Designing a nanobody against a HicB family protein

The target is a bacterial HicB family protein, possibly a single domain of it. The site under study spans one face of a helix, nearby strand residues and the loops beside them, offering both hydrophobic and charged surface.

Target sequence: MDRLEHKGYFGSIEYSKADKCLFGKVLGMTKDCITYEGKTVDELEKDFIAGIESYLEGCKELGIIPRKSYNGVLNIRIPSDIHSKIAVIADGSGMSINAFIREAIERRLELAY

Starting binder, a 119-residue nanobody (VHH): EVQLVESGGGVVQPGGSLRLSCAASGSIGSIMFMAWYRQAPGKQRELVALIDGEDRTKSADSVKGRFTISRVNAKDTVYLQMNSLRPEDTALYYCYMYTLDRGRGEKYWGQGTLVTVSS

Backbone model:
Amino acid sequence: MDRLEHKGYFGSIEYSKADKCLFGKVLGMTKDCITYEGKTVDELEKDFIAGIESYLEGCKELGIIPRKSYNGVLNIRIPSDIHSKIAVIADGSGMSINAFIREAIERRLELAY
Amino acid sequence: EVQLVESGGGVVQPGGSLRLSCAASGSIGSIMFMAWYRQAPGKQRELVALIDGEDRTKSADSVKGRFTISRVNAKDTVYLQMNSLRPEDTALYYCYMYTLDRGRGEKYWGQGTLVTVSS
Repeated sequence: MDRLEHKGYFGSIEYSKADKCLFGKVLGMTKDCITYEGKTVDELEKDFIAGIESYLEGCKELGIIPRKSYNGVLNIRIPSDIHSKIAVIADGSGMSINAFIREAIERRLELAY
Repeated sequence: EVQLVESGGGVVQPGGSLRLSCAASGSIGSIMFMAWYRQAPGKQRELVALIDGEDRTKSADSVKGRFTISRVNAKDTVYLQMNSLRPEDTALYYCYMYTLDRGRGEKYWGQGTLVTVSS
């Protein structure tokens, strides 16, 4: 997959034909707060890394936990009858709906290999 | 050069409220964090509240539930709503912005606005 990666952050790779440069942004954030550019692949990667390091440094100085590209939170839409079934089963098993769904996803991922 | 302009400080009685505001003058890069710090006489400057580029907020324990940081998405402006003020909140309050410009973090500080809480 053609993505930049550094310390668990993922970044897009875009090309501007008009400017003859590469550019991109860190994925999985709701705002474009970390962007980068370069005229070569090496420059692009260097700028991507520097942006992430500056973000992490800022988080450290401010005493906050850095946000990750994929924070483990997502919204799903499922049929109402499926929703009812998992609610009943999870309750009967002494677990939350969230825990039930997480286990199901983990199991499905095991099957993908 | 970008400067941060603060307003809203003043003298207020205990239990009162104030709203501080801070705006960037001129063009500023991508803002990663906005914050308010304060420094009381004889004390170190401390973080009061911050808001990140995704509108997540954090506040110091001493002001939690009383102070609320917010921003206007269409402007580079940050606010601090200060309620239930106490004498220990007396301090010089500084606006802070951390921005990213081509892989480089840039820090901007305001000059400070004085808040005095006294009867």

Every structure and outcome here comes from computation, and nothing has been measured. Residues are numbered sequentially along each chain, not by an antibody scheme. Each round makes replacements in the binder and compares the result with the parent sequence, the best design up to that point.

Round 1. Problem: What does p.Phe33Tyr, in CDR1, do to the complex? Solution: It ranks lower and is dropped. Binder Phe33 lies against target Tyr55, Gly58, Cys59, Leu62 and Ile64, whereas the tyrosine variant cannot be placed reliably. This largely nonpolar patch probably has little room, or no partner, for an added hydroxyl.

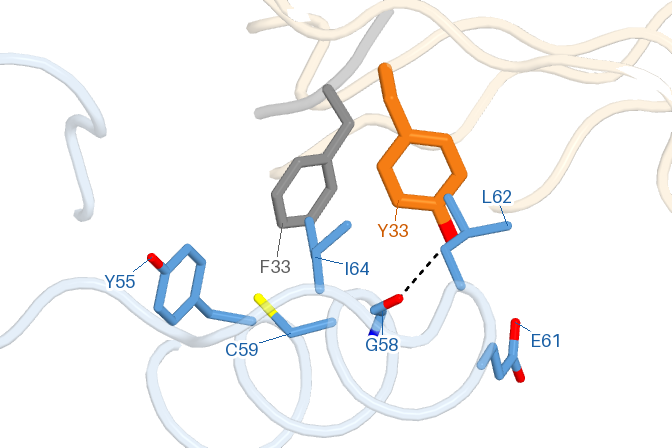
The p.Phe33Tyr replacement beside target Tyr55, Gly58, Cys59, Leu62 and Ile64, with the old side chain gray, the new one orange and target residues blue. The close-ups each come from a single predicted structure, whose polar contacts are dashed; the text counts only contacts that most of the models share.

Round 2. Problem: How do p.Gly53Asp and p.Lys58Asn fare together in CDR2? Solution: The pair is predicted to destabilize the complex and is set aside. In the parent sequence, Gly53 grazes target Lys31, and Lys58 hydrogen-bonds to the backbone of target Gly63. The variant's position is uncertain. Aspartate might crowd the loop or asparagine might fall short, but the two effects cannot be separated.

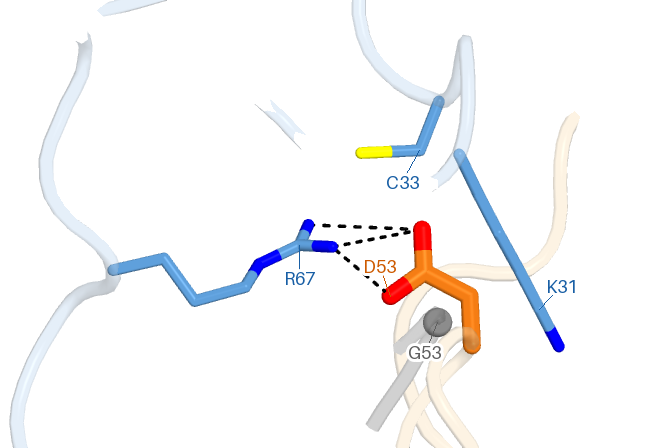
The p.Gly53Asp replacement with target Lys31, Cys33 and Arg67.

Round 3. Problem: What follows from p.Met32Phe in CDR1 with p.Glu54Asp in CDR2? Solution: The design ranks lower, so the parent sequence stays. Binder Met32 rests on target Tyr55. Binder Glu54 lies against target Met29 and Arg67, forms a salt bridge with that arginine and hydrogen-bonds to the Thr30 backbone. No dependable arrangement emerges for the variant, and either the rigid ring or the shorter acid could be responsible.

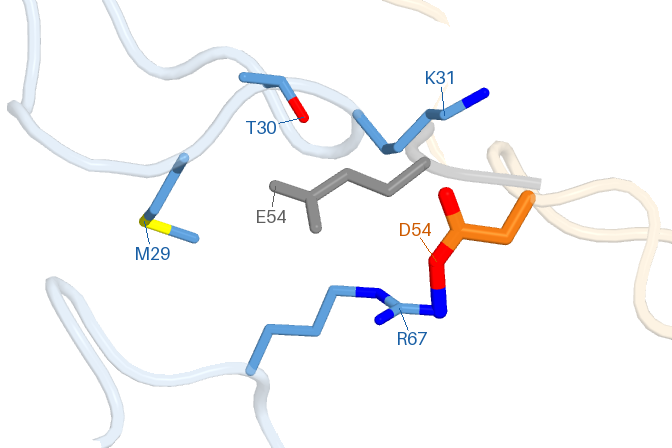
The p.Glu54Asp replacement with target Met29, Thr30, Lys31 and Arg67.

Round 4. Problem: What is the effect of p.Ser30Arg in CDR1 plus p.Gly105Ala in CDR3? Solution: The ranking is essentially unchanged, and neither is kept. Binder Ser30 only brushes target Asp32 and Cys33, while arginine lies against both and hydrogen-bonds to the Asp32 backbone. Alanine, like glycine, just skims target Ser54. Added contacts evidently need not improve a design.

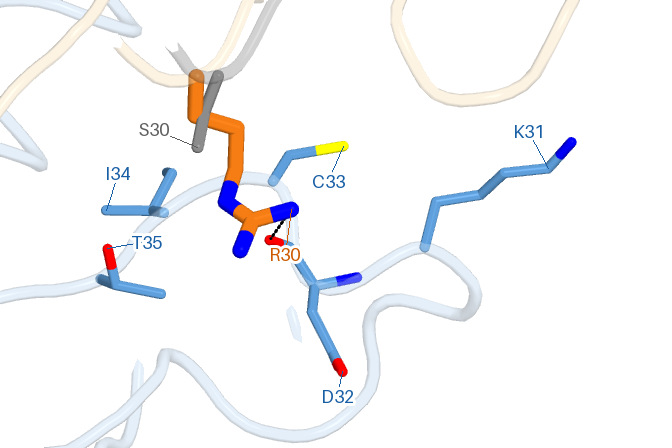
The p.Ser30Arg replacement with target residues Lys31 through Thr35.

Round 5. Problem: How does p.Phe33Tyr behave alongside p.Lys58Tyr in CDR2? Solution: This combination is predicted to destabilize the complex and is discarded. It alters both the ring on the target's hydrophobic patch and the lysine that reaches the target Gly63 backbone, leaving no trustworthy model. Since Tyr33 already ranks lower alone, little can be concluded about Tyr58.

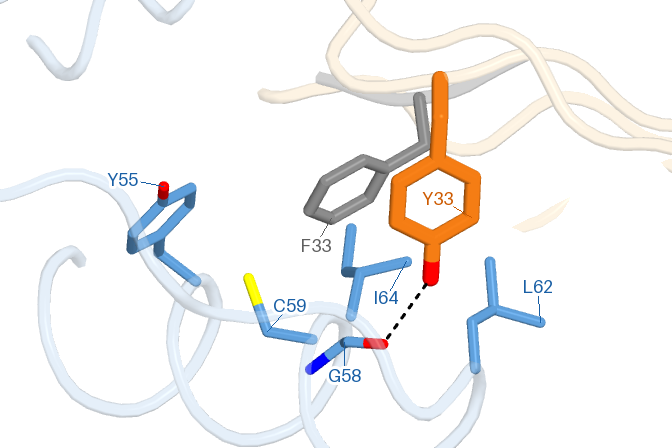
The p.Phe33Tyr replacement with target Tyr55, Gly58, Cys59, Leu62 and Ile64.

Round 6. Problem: What does p.Tyr98His change in CDR3? Solution: The design ranks about level with the parent sequence, which is retained. Binder Tyr98 hydrogen-bonds to the target Ser54 backbone and covers target Gly58. Histidine gives up the Gly58 contact but still bonds to Ser54. Elsewhere, binder Lys107 gains a salt bridge with target Glu57, and the backbone bond from binder Gly103 moves from target Ser54 to Asp47. The gains and losses appear to balance.

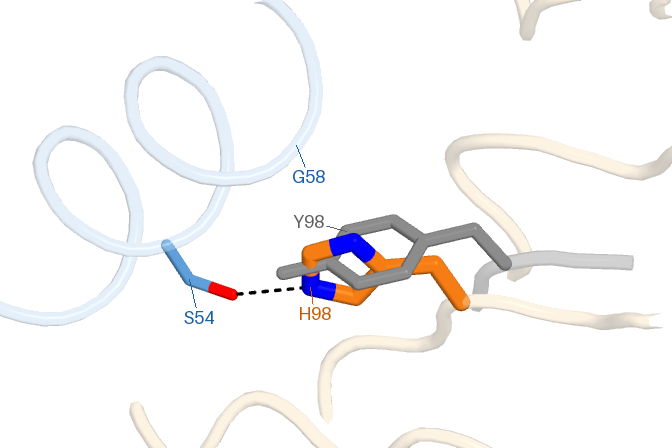
The p.Tyr98His replacement with target Ser54 and Gly58.

Round 7. Problem: What about p.Tyr98Thr at the same position? Solution: Threonine ranks lower and is not adopted. Where tyrosine reaches target Ser54 and Gly58, this variant yields no reliable placement. Given the result with histidine, the position seems to need a polar ring long enough to meet the helix, and a hydroxyl on a short side chain is not enough.

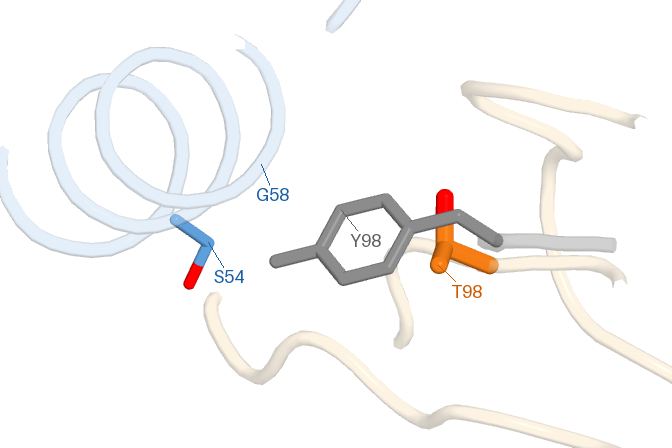
The p.Tyr98Thr replacement with target Ser54 and Gly58.

Round 8. Problem: What happens when CDR3 takes p.Asp101Arg and p.Gly103Gln? Solution: The pair is predicted to stabilize the complex greatly and enters the parent sequence. Gln103 keeps glycine's backbone hydrogen bond to target Ser54, bonds to the target Thr35 backbone and lies across target Asp47, Ala50 and Gly51. Binder Arg71, in the framework, also gains a salt bridge with target Asp32. Position 101 has no lasting contact before or after, yet its charge reversal could matter near the target's acidic residues, so neither replacement earns sole credit.

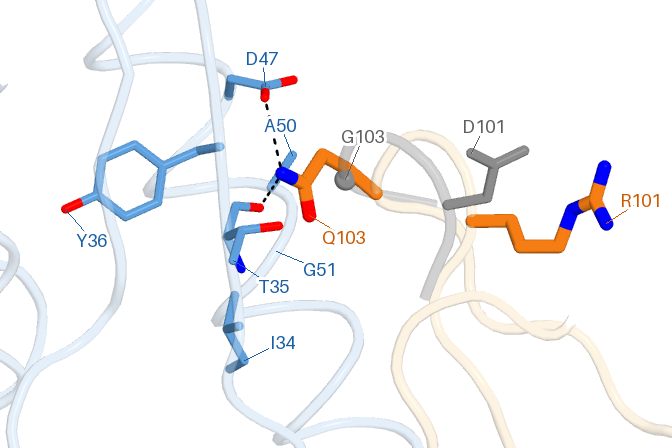
The p.Gly103Gln and p.Asp101Arg replacements with target Ile34, Thr35, Asp47, Ala50 and Gly51.

Round 9. Problem: How do p.Gln103His and p.Lys107His, both in CDR3, compare? Solution: They rank far lower and are rejected. In the parent sequence, Gln103 links the target's strand and helix, and Lys107 forms a salt bridge with target Glu61. The variant has no convincing docked position. Histidine is stiffer than glutamine and usually uncharged, so it may be a poor substitute at either place.

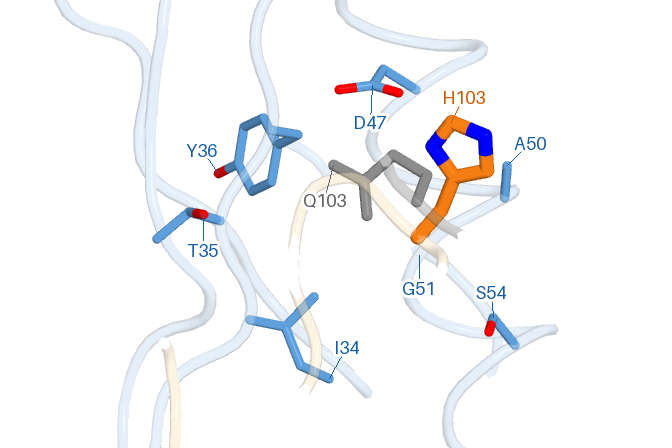
The p.Gln103His replacement with target Thr35, Asp47, Ala50, Gly51 and Ser54.

Round 10. Problem: What comes of p.Ile31Asn with p.Phe33Trp in CDR1? Solution: A large destabilization is predicted, and the parent sequence stands. Binder Ile31 makes only glancing contact with target Asp32, while Phe33 occupies the hydrophobic patch. The variant cannot be positioned with confidence. As with tyrosine, a larger ring may fit badly, although Asn31 could also disturb the loop.

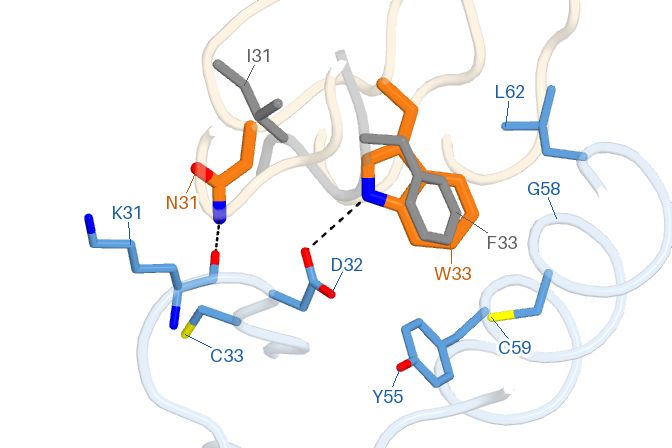
The p.Phe33Trp and p.Ile31Asn replacements with target Asp32, Tyr55, Gly58, Cys59 and Leu62.

Round 11. Problem: What does p.Ser30Asp do by itself in CDR1? Solution: It ranks much lower and is left out. In the current parent sequence, Ser30 hydrogen-bonds to the target Cys33 backbone. Aspartate loses this bond and only grazes target Cys33, Ile34 and Thr35, while binder Leu100 loses contact with target Ser54. In this setting, the carboxylate may be brought near the target without finding a partner.

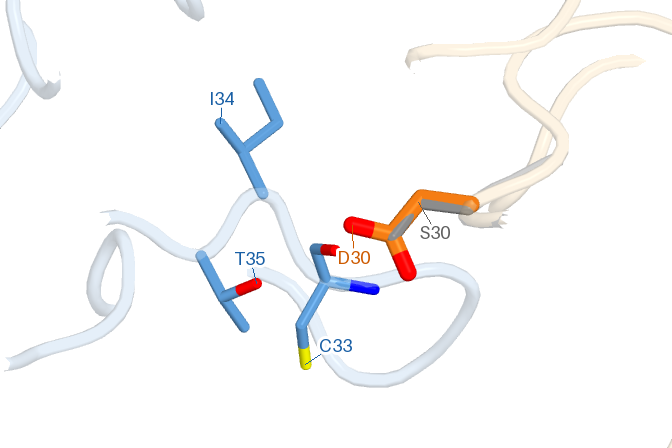
The p.Ser30Asp replacement with target Cys33, Ile34 and Thr35.

Round 12. Problem: How does the complex respond to p.Gly105Leu in CDR3? Solution: Leucine is predicted to destabilize it strongly and is not kept. Glycine hardly meets target Ser54, whereas leucine presses against Ser54 and Glu57. Despite some new hydrogen bonds elsewhere, binder Phe33 loses target Tyr55, binder Tyr96 loses target Leu62, and binder Tyr98 loses its bond to the Ser54 backbone. The bulk probably shifts the binder on the helix, which the smaller alanine of round 4 seems not to do.

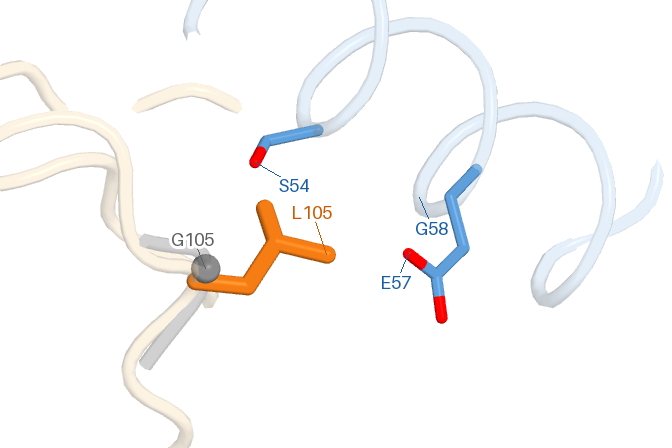
The p.Gly105Leu replacement with target Ser54, Glu57 and Gly58.

Round 13. Problem: What results from p.Leu100Ile in CDR3? Solution: The design ranks higher and becomes the parent sequence. Leucine contacts target Ile34, Gly51 and Ser54, and isoleucine exchanges Gly51 for Tyr55. Binder Asn73 also gains a hydrogen bond to target Lys31, as binder Glu54 loses one to that residue's backbone. Branching closer to the backbone plausibly suits the hydrophobic surface between strand and helix.

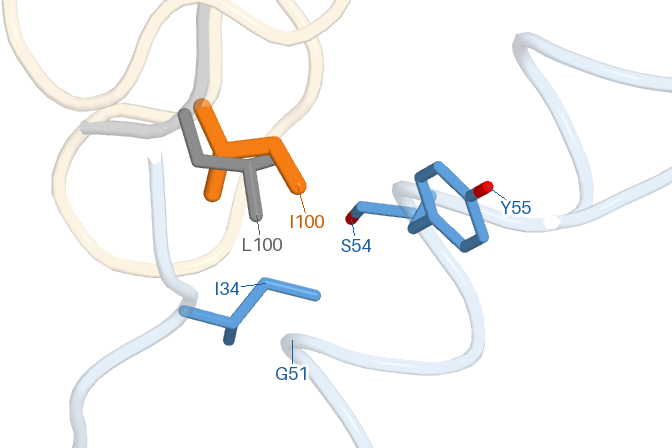
The p.Leu100Ile replacement with target Ile34, Gly51, Ser54 and Tyr55.

Round 14. Problem: Where do p.Gly53Gln and p.Asp55Ala, in CDR2, leave the design? Solution: It ranks lower, and both are dropped. Gly53 sits lightly against target Lys31, Asp32 and Arg67, while glutamine merely brushes target Met29. Alanine forfeits the salt bridge from Asp55 to target Lys31. Binder Glu54 also loses its salt bridge with Arg67, and binder Asn73 lets go of Lys31. Weaker charge pairing is a likely cause, though either replacement may contribute.

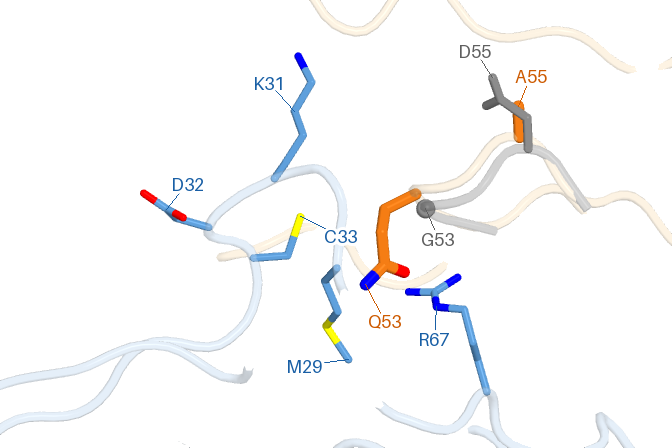
The p.Gly53Gln and p.Asp55Ala replacements with target Met29, Lys31, Asp32 and Arg67.

Round 15. Problem: What is the outcome of p.Ser30Arg in CDR1 with p.Ile100Gly in CDR3? Solution: The prediction is a much less stable complex, so the parent sequence is unchanged. Arginine touches target Cys33 but lacks serine's hydrogen bond. Glycine gives up isoleucine's contacts with target Ile34 and Tyr55 and scarcely reaches Ser54. New hydrogen bonds from binder Arg101 and Arg102 do not make up the difference. The missing hydrophobic side chain is a plausible explanation, but it is not tested alone.

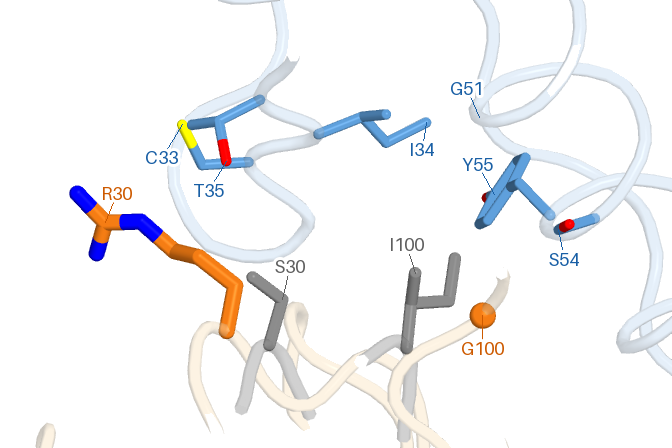
The p.Ser30Arg and p.Ile100Gly replacements with target Cys33, Ile34, Ser54 and Tyr55.

Round 16. Problem: What do p.Ser30Asp in CDR1 and p.Gln103Gly in CDR3 do together? Solution: They are predicted to stabilize the complex and are carried forward. In place of serine's bond to target Cys33, Asp30 lies against target Ile34 and Thr35 and hydrogen-bonds to the Thr35 side chain and backbone. Gly103 surrenders glutamine's contacts, including its Thr35 bond, but its backbone bonds to target Asp47 and Ser54. Binder Ile100 now also reaches target Gly51, and binder Arg102 meets target Glu37. Removing glutamine may free Thr35 for aspartate, which would explain the contrast with round 11, although position 100 also differs between those rounds.

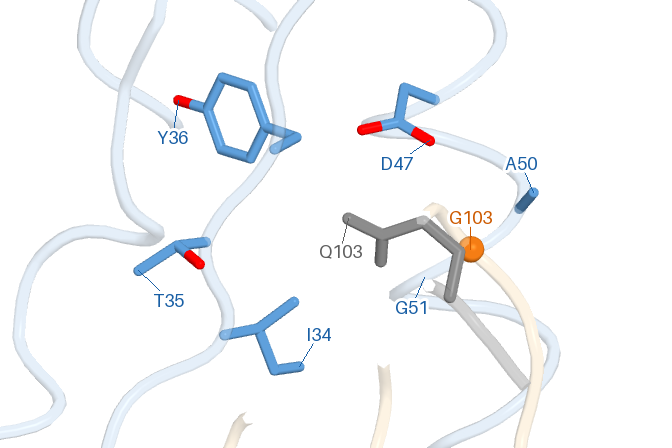
The p.Gln103Gly replacement with target Ile34, Thr35, Asp47, Ala50 and Gly51.

The round 16 design is the best overall. It ranks far above the start and has a confidently predicted interface. It carries p.Ser30Asp, p.Leu100Ile and p.Asp101Arg, with position 103 back at glycine.

Final sequence: EVQLVESGGGVVQPGGSLRLSCAASGSIGDIMFMAWYRQAPGKQRELVALIDGEDRTKSADSVKGRFTISRVNAKDTVYLQMNSLRPEDTALYYCYMYTIRRGRGEKYWGQGTLVTVSS

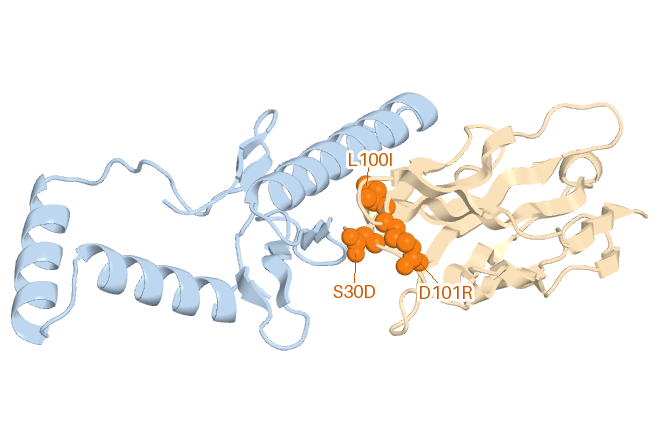
The whole final complex, with the target pale blue, the binder pale orange and side chains that differ from the start as orange spheres.

What does this target want from a binder? The predictions favor a closely fitted hydrophobic center. Binder Phe33, supported by Leu50 and Tyr96, covers the patch around target Leu62 and Ile64, while binder Ile100 and Met32 meet target Ile34 and Tyr55. A polar ring at binder position 98, either tyrosine or histidine, reaches target Ser54, and a small residue at 105 appears to let CDR3 lie close to the helix.

Around that center, the favored model pairs opposite charges: binder Glu54 with target Arg67, Asp55 with Lys31, Arg71 with Asp32, Arg102 with Glu37 and Lys107 with Glu61. Binder Lys58 bonds to the target backbone at Leu62 and Gly63. Arg101 is retained without an established role. Positions 30 and 103 are best chosen together, since both can reach target Thr35 and Asp30 ranks well only in the design with Gly103 and Ile100.

The predictions argue against tyrosine at binder position 33, threonine at 98 and leucine at 105. On the weaker evidence of paired replacements, they also disfavor tryptophan at 33, glycine at 100, a larger residue at 53, and shortening or neutralizing the charged side chains at 54, 55, 58 and 107.